Mutating an antibody Fv against Desulfovibrio acyl carrier protein

Target, acyl carrier protein from Desulfovibrio: MSVDIKALQQALKDAGIAPANGGEWLADVPLLRQGLDSIDFPAFIALLEDRFKVSISDAEMMRLRTLNDFAAFLDGKAG

Starting Fv, with heavy (HC) and light (LC) chains each numbered sequentially: VH: EVQLVESGGGLVQPGGSLKLSCAASGFDLSDYIIHWVRQASGKGLEWVGRIMPAFLGFATAYAASMRGRLTISRDDSKNTAFLQMNSLKSDDTAMYYCVITDKDFKNQWGQGTLVTVSS VL: DIVMTQSPLSLSVTPGEPASISCRSSQSLVLGNGKSDLEWYLQKPGQSPQPLIYLASKRASGVPDRFSGSGSGTDFTLKIIRVEAEDAGTYYCMQSKKIPLTFGQGTRLEIK

Folding the sequences together gives this model.
């Protein structure tokens, strides 16, 4: 995996979004179960699109629940 | 029987309001993106807006042409989505379709409900 | 907005003969999985659009194998190997890569 989970964790921090557990975002747990709320999710997506210069379709977002999902997607693996 | 059925269309005066419903039966609507698409008589198709599922925060988006006149909502417990339209204009006259999209990029269309805006 | 352009806008075909419809997008429709988010619909008079093809080349459920879609990126084609009378109607391409979802202007297929 060429996309670093730490880069994704940093993107969440840069968007001002902290996990509910007060520590690091866990890579294999759904972001919504870790405290990412419905307002923060679009902000995170927009930041990723800008940082990685990609476009994420609405339908593609349907498969993006964990940081591992996002990392796989950004490496060119969908879903 | 899997079905997606719009209702709530009808005749309304300019400036009026109308709430359309999209009811799913035979399957669970909660895992779908829900779009509204319209078609004026003899014309092409125009996307109106959409609402994301709950795990994507029910995020909404609307066509620029509808600028603040629409609210899309869903009630997954009733397996139903809604399109609230306000400040209706004569050029909003169209057949309105509910369109759902799953995680596999498949779309399903309802039968449509006709909205006529005329004095 | 992604502009979708169809050609031809009208087509008259003898039953049993092939038909081909072109669709071009102003931007790439390629998804992260390498497929293109391009769909084809048939709308018969008085009916809602019915799905034919999704992801540029996959046939929707119940669609006969005489329908096929091809293309990637910005250039797409719908082919009907042997047109039947029931194929008459208006064909639309649609992109779902980016909101607003946008449609081609339609191609009316008539059967001679």
């Amino acid at each position: 995996m060429s996309v670093d989970i730490k880069a994704l964790q940093q993107a969440l921090k840069d968007a001002g979004i902290a996990p509910a557990n007060g520590g690091e975002w866990l890579a294999d747990v759904p972001l919504l179960r870790q405290g990412l709320d419905s307002i923060d999710f679009p902000a995170f997506i927009a930041l990723l699109e800008d940082r990685f210069k990609v476009s994420i379709s609405d339908a593609e977002m349907m498969r993006l629940r964990t940081l591992n999902d996002f990392a796989a997607f950004l490496d060119g693996k969908a879903g | 029987e899997v079905q997606l059925v719009e209702s709530g269309g009808g005749l309304v005066q300019p400036g009026g309001s109308l709430k359309l419903s999209c009811a799913a039966s035979g399957f669970d609507l909660s895992d779908y993106i829900i779009h509204w698409v319209r078609q004026a008589s003899g014309k092409g198709l125009e996307w109106v807006g959409r609402i994301m599922p709950a795990f994507l925060g029910f995020a909404t988006a609307y066509a620029a042409s509808m600028r603040g006149r629409l609210t899309i909502s869903r009630d997954d417990s009733k397996n139903t989505a809604f399109l609230q339209m306000n400040s209706l204009k004569s050029d909003d006259t169209a057949m309105y379709y509910c369109v759902i999209t799953d995680k596999d990029f498949k779309n399903q269309w309802g039968q449509g409900t006709l909205v006529t805006v005329s004095s | 907005d992604i502009v979708m352009t169809q050609s031809p806008l009208s087509l008259s075909v003898t039953p049993g003969e092939p038909a081909s419809i072109s669709c071009r997008s102003s931007q790439s429709l390629v998804l992260g999985n390498g497929k293109s988010d391009l769909e084809w619909y048939l709308q018969k008079p008085g009916q809602s659009p019915q799905p034919l093809i999704y992801l540029a080349s996959k046939r929707a459920s119940g669609v006969p194998d005489r329908f096929s879609g091809s293309g990637s990126g910005t250039d797409f084609t719908l082919k009907i190997i042997r047109v039947e009378a029931e194929d008459a109607g208006t064909y639309y391409c649609m992109q779902s890569k980016k909101i607003p979802l946008t449609f081609g202007q339609g191609t009316r297929l008539e059967i001679k």

All structures and binding changes here come from computational prediction, not measurement.

1. LC Leu31, in CDR-L1, packs against target Glu60. How is the LC L31N variant predicted to bind compared with the starting design, the first incumbent? Result: Far more weakly. The complex cannot be modelled with confidence, so the new contacts are unknown. Asparagine is polar and probably replaces leucine's nonpolar packing poorly.

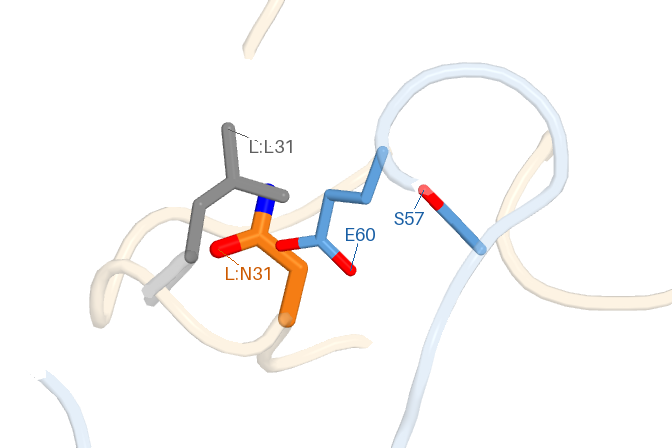
LC L31N near target Ser57 and Glu60, with the old side chain gray, the new one orange and target residues blue. Each close-up shows one of several predicted models, with close polar atoms joined by dashes; the description keeps to bonds found in a majority of the models.

2. LC Lys98, in CDR-L3, grazes target Ser55. Would LC K98H hurt the predicted grip on the target? Result: No, binding should hold about steady. Histidine also just brushes Ser55, suggesting that this peripheral side chain contributes little. The incumbent stays.

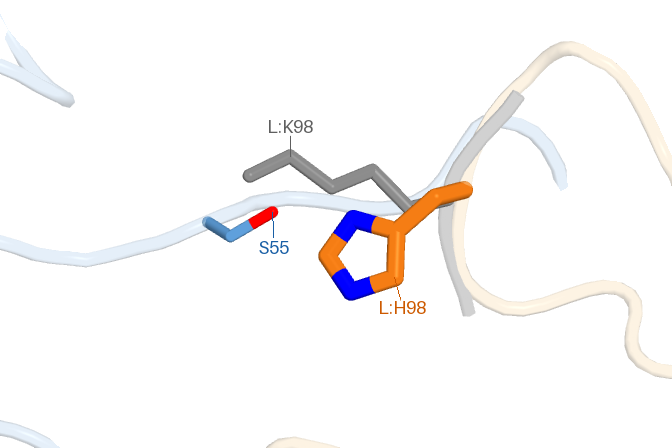
LC K98H near target Ser55.

3. In CDR-H1, HC Tyr32 grazes target Met62, while HC Ile33 packs against target Asp58 and Met62. True or false: HC Y32N/I33V weakens predicted binding. Result: True, by a large margin. Asn32 still brushes Met62, but the shorter Val33 keeps only Met62 and loses Asp58. A new salt bridge from HC Asp31 to target Arg65 does not compensate. Lost packing is a plausible cause, though either mutation could be responsible.

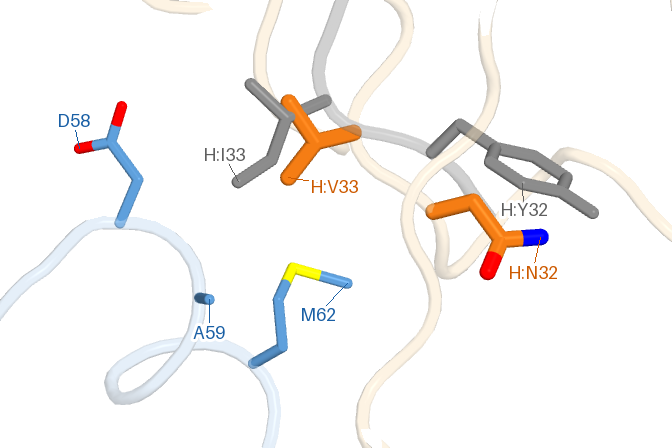
HC Y32N/I33V near target Asp58, Ala59 and Met62.

4. LC Gly32, in CDR-L1, makes a backbone hydrogen bond to target Glu60, and LC Ile99, in CDR-L3, grazes target Asp58. Is LC G32D/I99E a predicted upgrade? Result: No, a steep downgrade, with no reliable placement on the target. Both mutations put a carboxylate near an acidic target residue, so repulsion is a reasonable suspect.

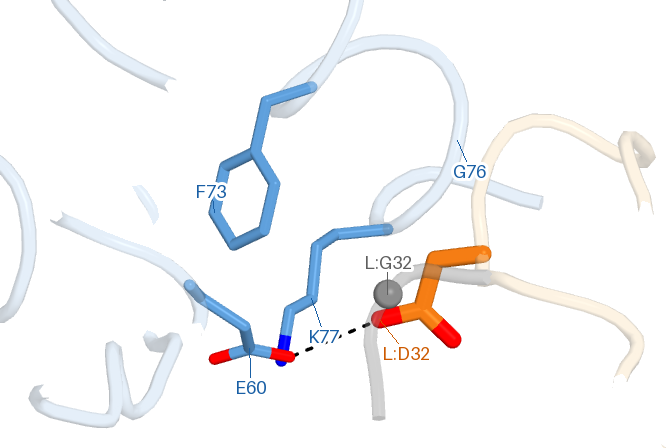
LC G32D near target Glu60, Phe73, Gly76 and Lys77.

5. HC Ile33 packs against target Asp58 and Met62, and HC Leu56, in CDR-H2, against target Phe41, Met61 and Met62. How does HC I33Y/L56V compare with the incumbent? Result: It is predicted to bind far more weakly, and its position is uncertain. Tyrosine may crowd a space that fits isoleucine, or valine may fall short of the hydrophobic patch.

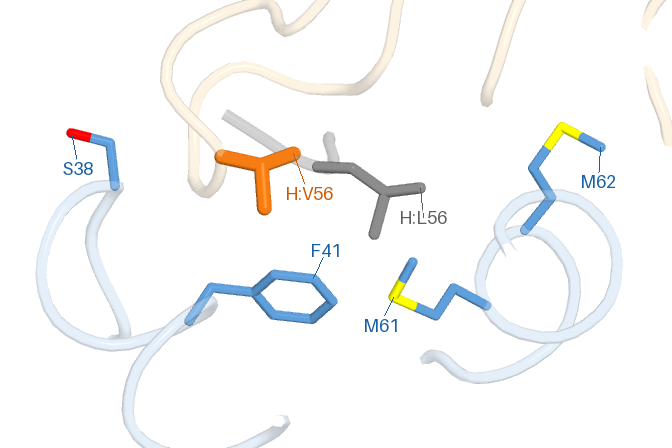
HC L56V near target Ser38, Phe41, Met61 and Met62.

6. HC Gly57, in CDR-H2, only brushes target Ser38, and LC Leu31 packs against target Glu60. Would HC G57L with LC L31D hurt the modelled grip? Result: Yes, severely. Leu57 gains packing against target Leu32, Asp37, Ser38 and Phe41, but Asp31 puts negative charge beside Glu60, and HC Phe105 loses contact with that glutamate. Since replacing Leu31 alone was costly in round 1, L31D is the likelier culprit.

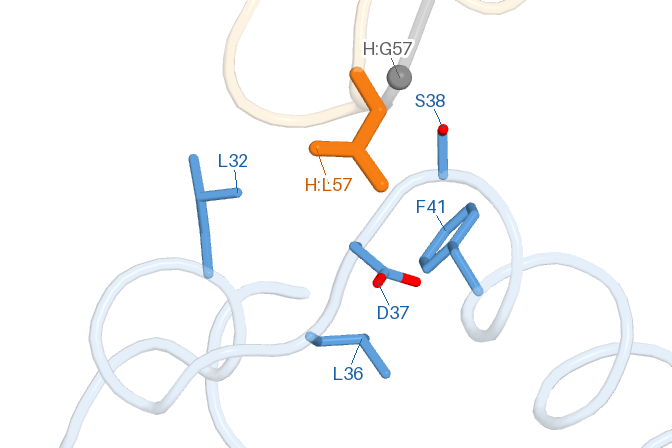
HC G57L near target Leu32, Leu36, Asp37, Ser38 and Phe41.

7. LC Leu31 and Gly32 both engage target Glu60, by packing and a backbone hydrogen bond respectively. True or false: LC L31R/G32R makes a weaker predicted binder. Result: True, plainly weaker. Both contacts survive. Arg32 adds packing on target Val54 and Phe73 and hydrogen bonds to the backbone of Phe73 and Leu74, while LC Lys97 forms a salt bridge with Glu60. However, Arg31 sits near the like-charged target Arg63, and HC Phe105 loses target Ala59 and Glu60. These costs may outweigh the gains.

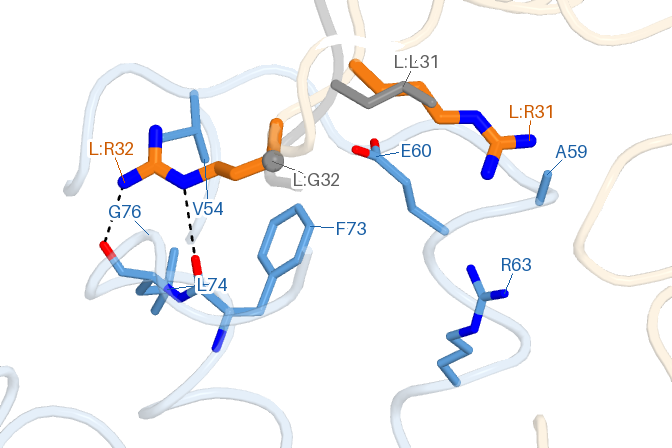
LC L31R/G32R near target Val54, Glu60, Arg63, Phe73 and Leu74.

8. In CDR-H3, HC Lys103 makes a backbone hydrogen bond to target Arg63 despite their like charges, and HC Phe105 packs against target Ala59 and Glu60. Is HC K103E/F105V an upgrade? Result: No, a large predicted downgrade that leaves no dependable model of the complex. Glutamate should complement Arg63, so losing the aromatic ring may be the problem, but the two effects cannot be separated.

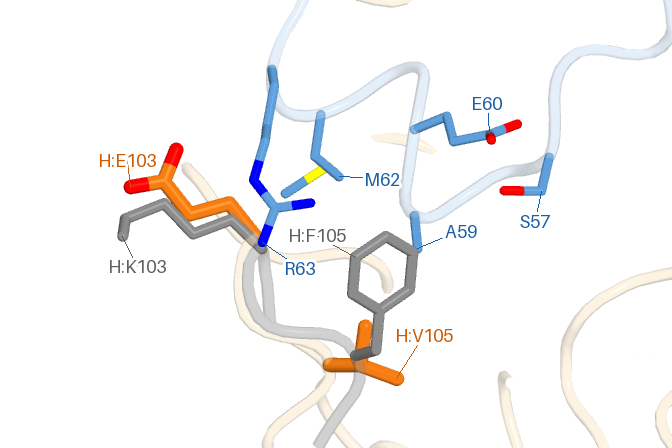
HC K103E/F105V near target Ala59, Glu60, Met62 and Arg63.

9. HC Phe105 rests on target Ala59 and Glu60, and the LC Gly32 backbone bonds to Glu60. How does HC F105N with LC G32D compare with the incumbent? Result: It is expected to bind more weakly. Asn105 only grazes Ala59 and target Arg63. Asp32 keeps the backbone bond, packs on Glu60 and target Phe73 and forms a salt bridge with Arg63, but brings its charge close to Glu60. HC Lys103 and Asp104 lose their bonds to Arg63, so loosening of CDR-H3 may explain the decline.

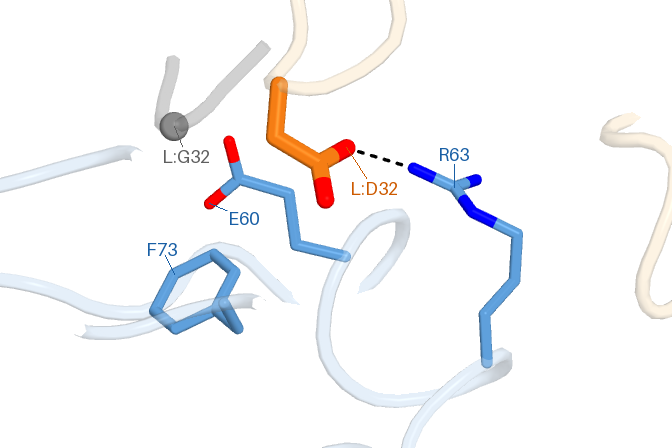
LC G32D near target Glu60, Arg63 and Phe73.

10. HC Arg50, in CDR-H2, forms a salt bridge with target Asp58. Would HC R50H hurt the predicted grip? Result: Yes, greatly, and no convincing bound arrangement emerges. Histidine is shorter and mostly uncharged at neutral pH, so it probably cannot maintain the bridge.

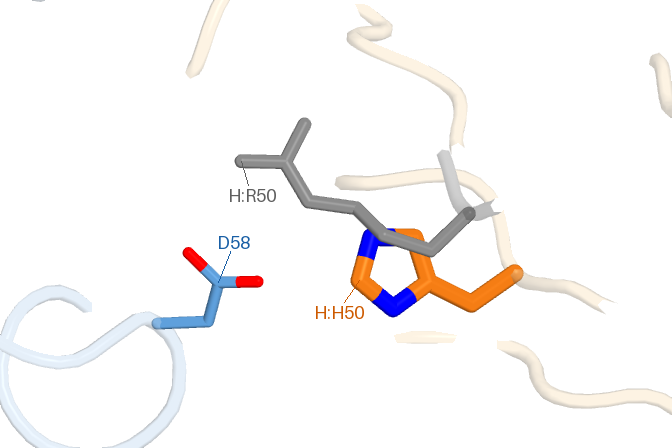
HC R50H near target Asp58.

11. LC Asn33, in CDR-L1, lightly touches target Glu60 and Ala78. True or false: LC N33D weakens modelled binding. Result: True, it is plainly weaker. Aspartate keeps both light contacts, and HC Asp31 gains a salt bridge with target Arg65. These contacts do not explain the loss, though longer-range repulsion from Glu60 might.

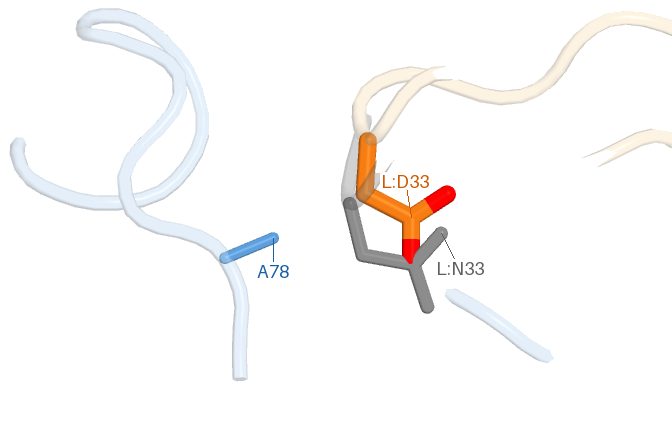
LC N33D near target Ala78.

12. In CDR-H2, HC Phe55 packs against target Met62 and Arg65, while HC Gly57 brushes target Ser38. Is HC F55E/G57L a predicted upgrade? Result: Yes, and it becomes the incumbent. Glu55 trades packing for a salt bridge with Arg65, Leu57 packs against target Leu32, Asp37 and Ser38, and HC Lys103 gains packing on target Arg63. Charge pairing and filling the space beside glycine could both help, and neither is tested alone. The gain supports blaming LC L31D in round 6.

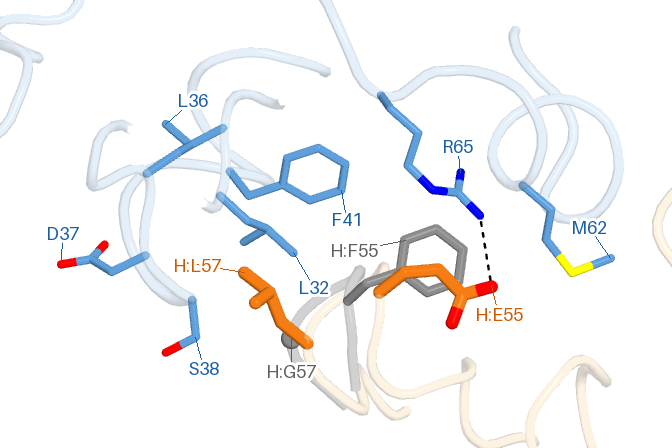
HC F55E/G57L near target Leu32, Asp37, Ser38, Met62 and Arg65.

13. HC Asp104, in CDR-H3, forms a salt bridge with target Arg63. How does HC D104Q compare with the new incumbent? Result: It is predicted to bind about as well. Gln104 only grazes Arg63, and HC Lys103 stops packing against it, so this bridge appears dispensable. The incumbent keeps Asp104.

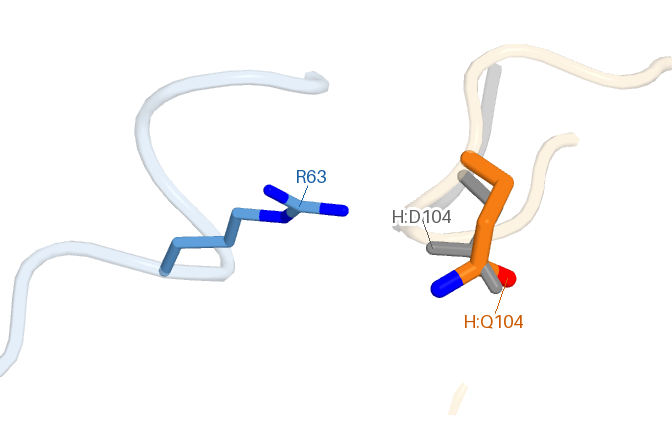
HC D104Q near target Arg63.

14. HC Phe105 packs against target Ala59 and Glu60. Would HC F105L hurt the computed grip? Result: Yes, sharply, and the Fv can no longer be placed reliably. Leucine is also hydrophobic, so the ring's size and flat shape probably matter, consistent with the losses in the valine and asparagine variants.

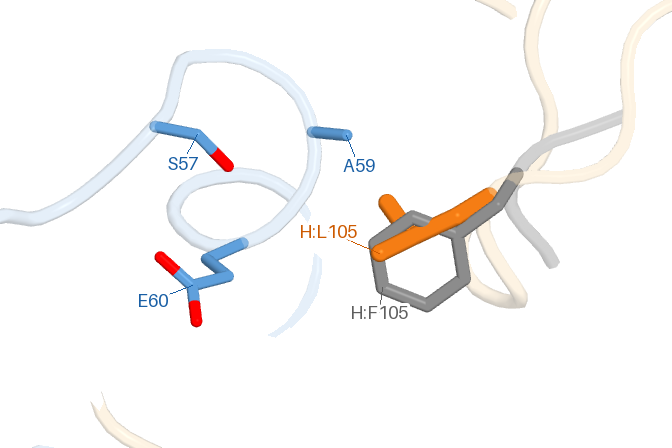
HC F105L near target Ser57, Ala59 and Glu60.

15. HC Leu57 packs against target Leu32, Asp37 and Ser38. True or false: HC L57Y makes a weaker predicted binder. Result: False, it makes a stronger one and becomes the incumbent. Tyr57 keeps those contacts, adds target Leu36 and Phe41, and hydrogen bonds to the Leu36 backbone. Its broad ring and polar tip likely suit this partly hydrophobic, partly polar patch.

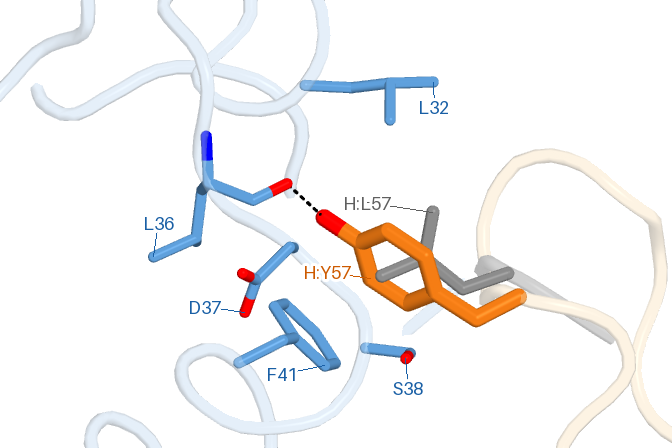
HC L57Y near target Leu32, Leu36, Asp37, Ser38 and Phe41.

The best design, with a confidently modelled interface, is the starting Fv plus HC F55E/G57Y: VH: EVQLVESGGGLVQPGGSLKLSCAASGFDLSDYIIHWVRQASGKGLEWVGRIMPAELYFATAYAASMRGRLTISRDDSKNTAFLQMNSLKSDDTAMYYCVITDKDFKNQWGQGTLVTVSS VL: DIVMTQSPLSLSVTPGEPASISCRSSQSLVLGNGKSDLEWYLQKPGQSPQPLIYLASKRASGVPDRFSGSGSGTDFTLKIIRVEAEDAGTYYCMQSKKIPLTFGQGTRLEIK

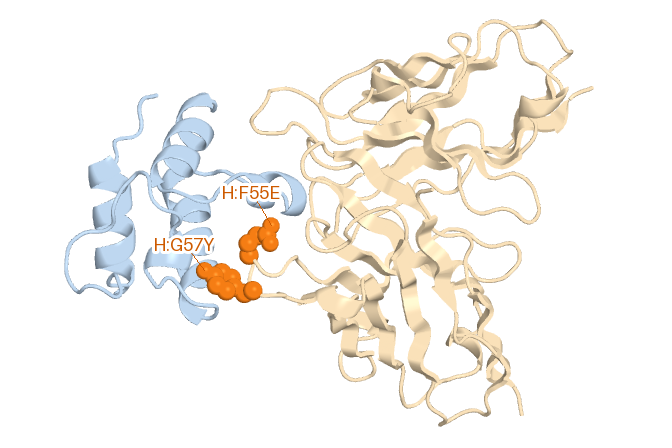
The final complex, with the target pale blue, the binder pale orange and side chains that differ from the start as orange spheres.

The predictions favor a binder that grips the target's helical stretch from Asp58 to Arg63 and extends onto the loop at Leu36 to Ser38. The best-supported choices are a long cation, HC Arg50, for Asp58; an aromatic ring, HC Phe105, over Ala59 and Glu60; a nonpolar LC Leu31 against Glu60; and HC Tyr57 for packing and hydrogen bonding at the loop.

They also favor keeping the aliphatic HC Ile33 and Leu56, which both pack on target Met62, and LC Gly32 with its backbone bond to Glu60, although these are changed only in pairs. HC Glu55 is compatible with better predicted binding, but its bridge to target Arg65 is not among the final model's contacts. HC 104 and LC 98 each tolerate the one substitution tried.

The changes to avoid are acidic side chains in CDR-L1 near target Glu60, loss of the charge facing Asp58, and extra contacts that come at the expense of HC Phe105 packing.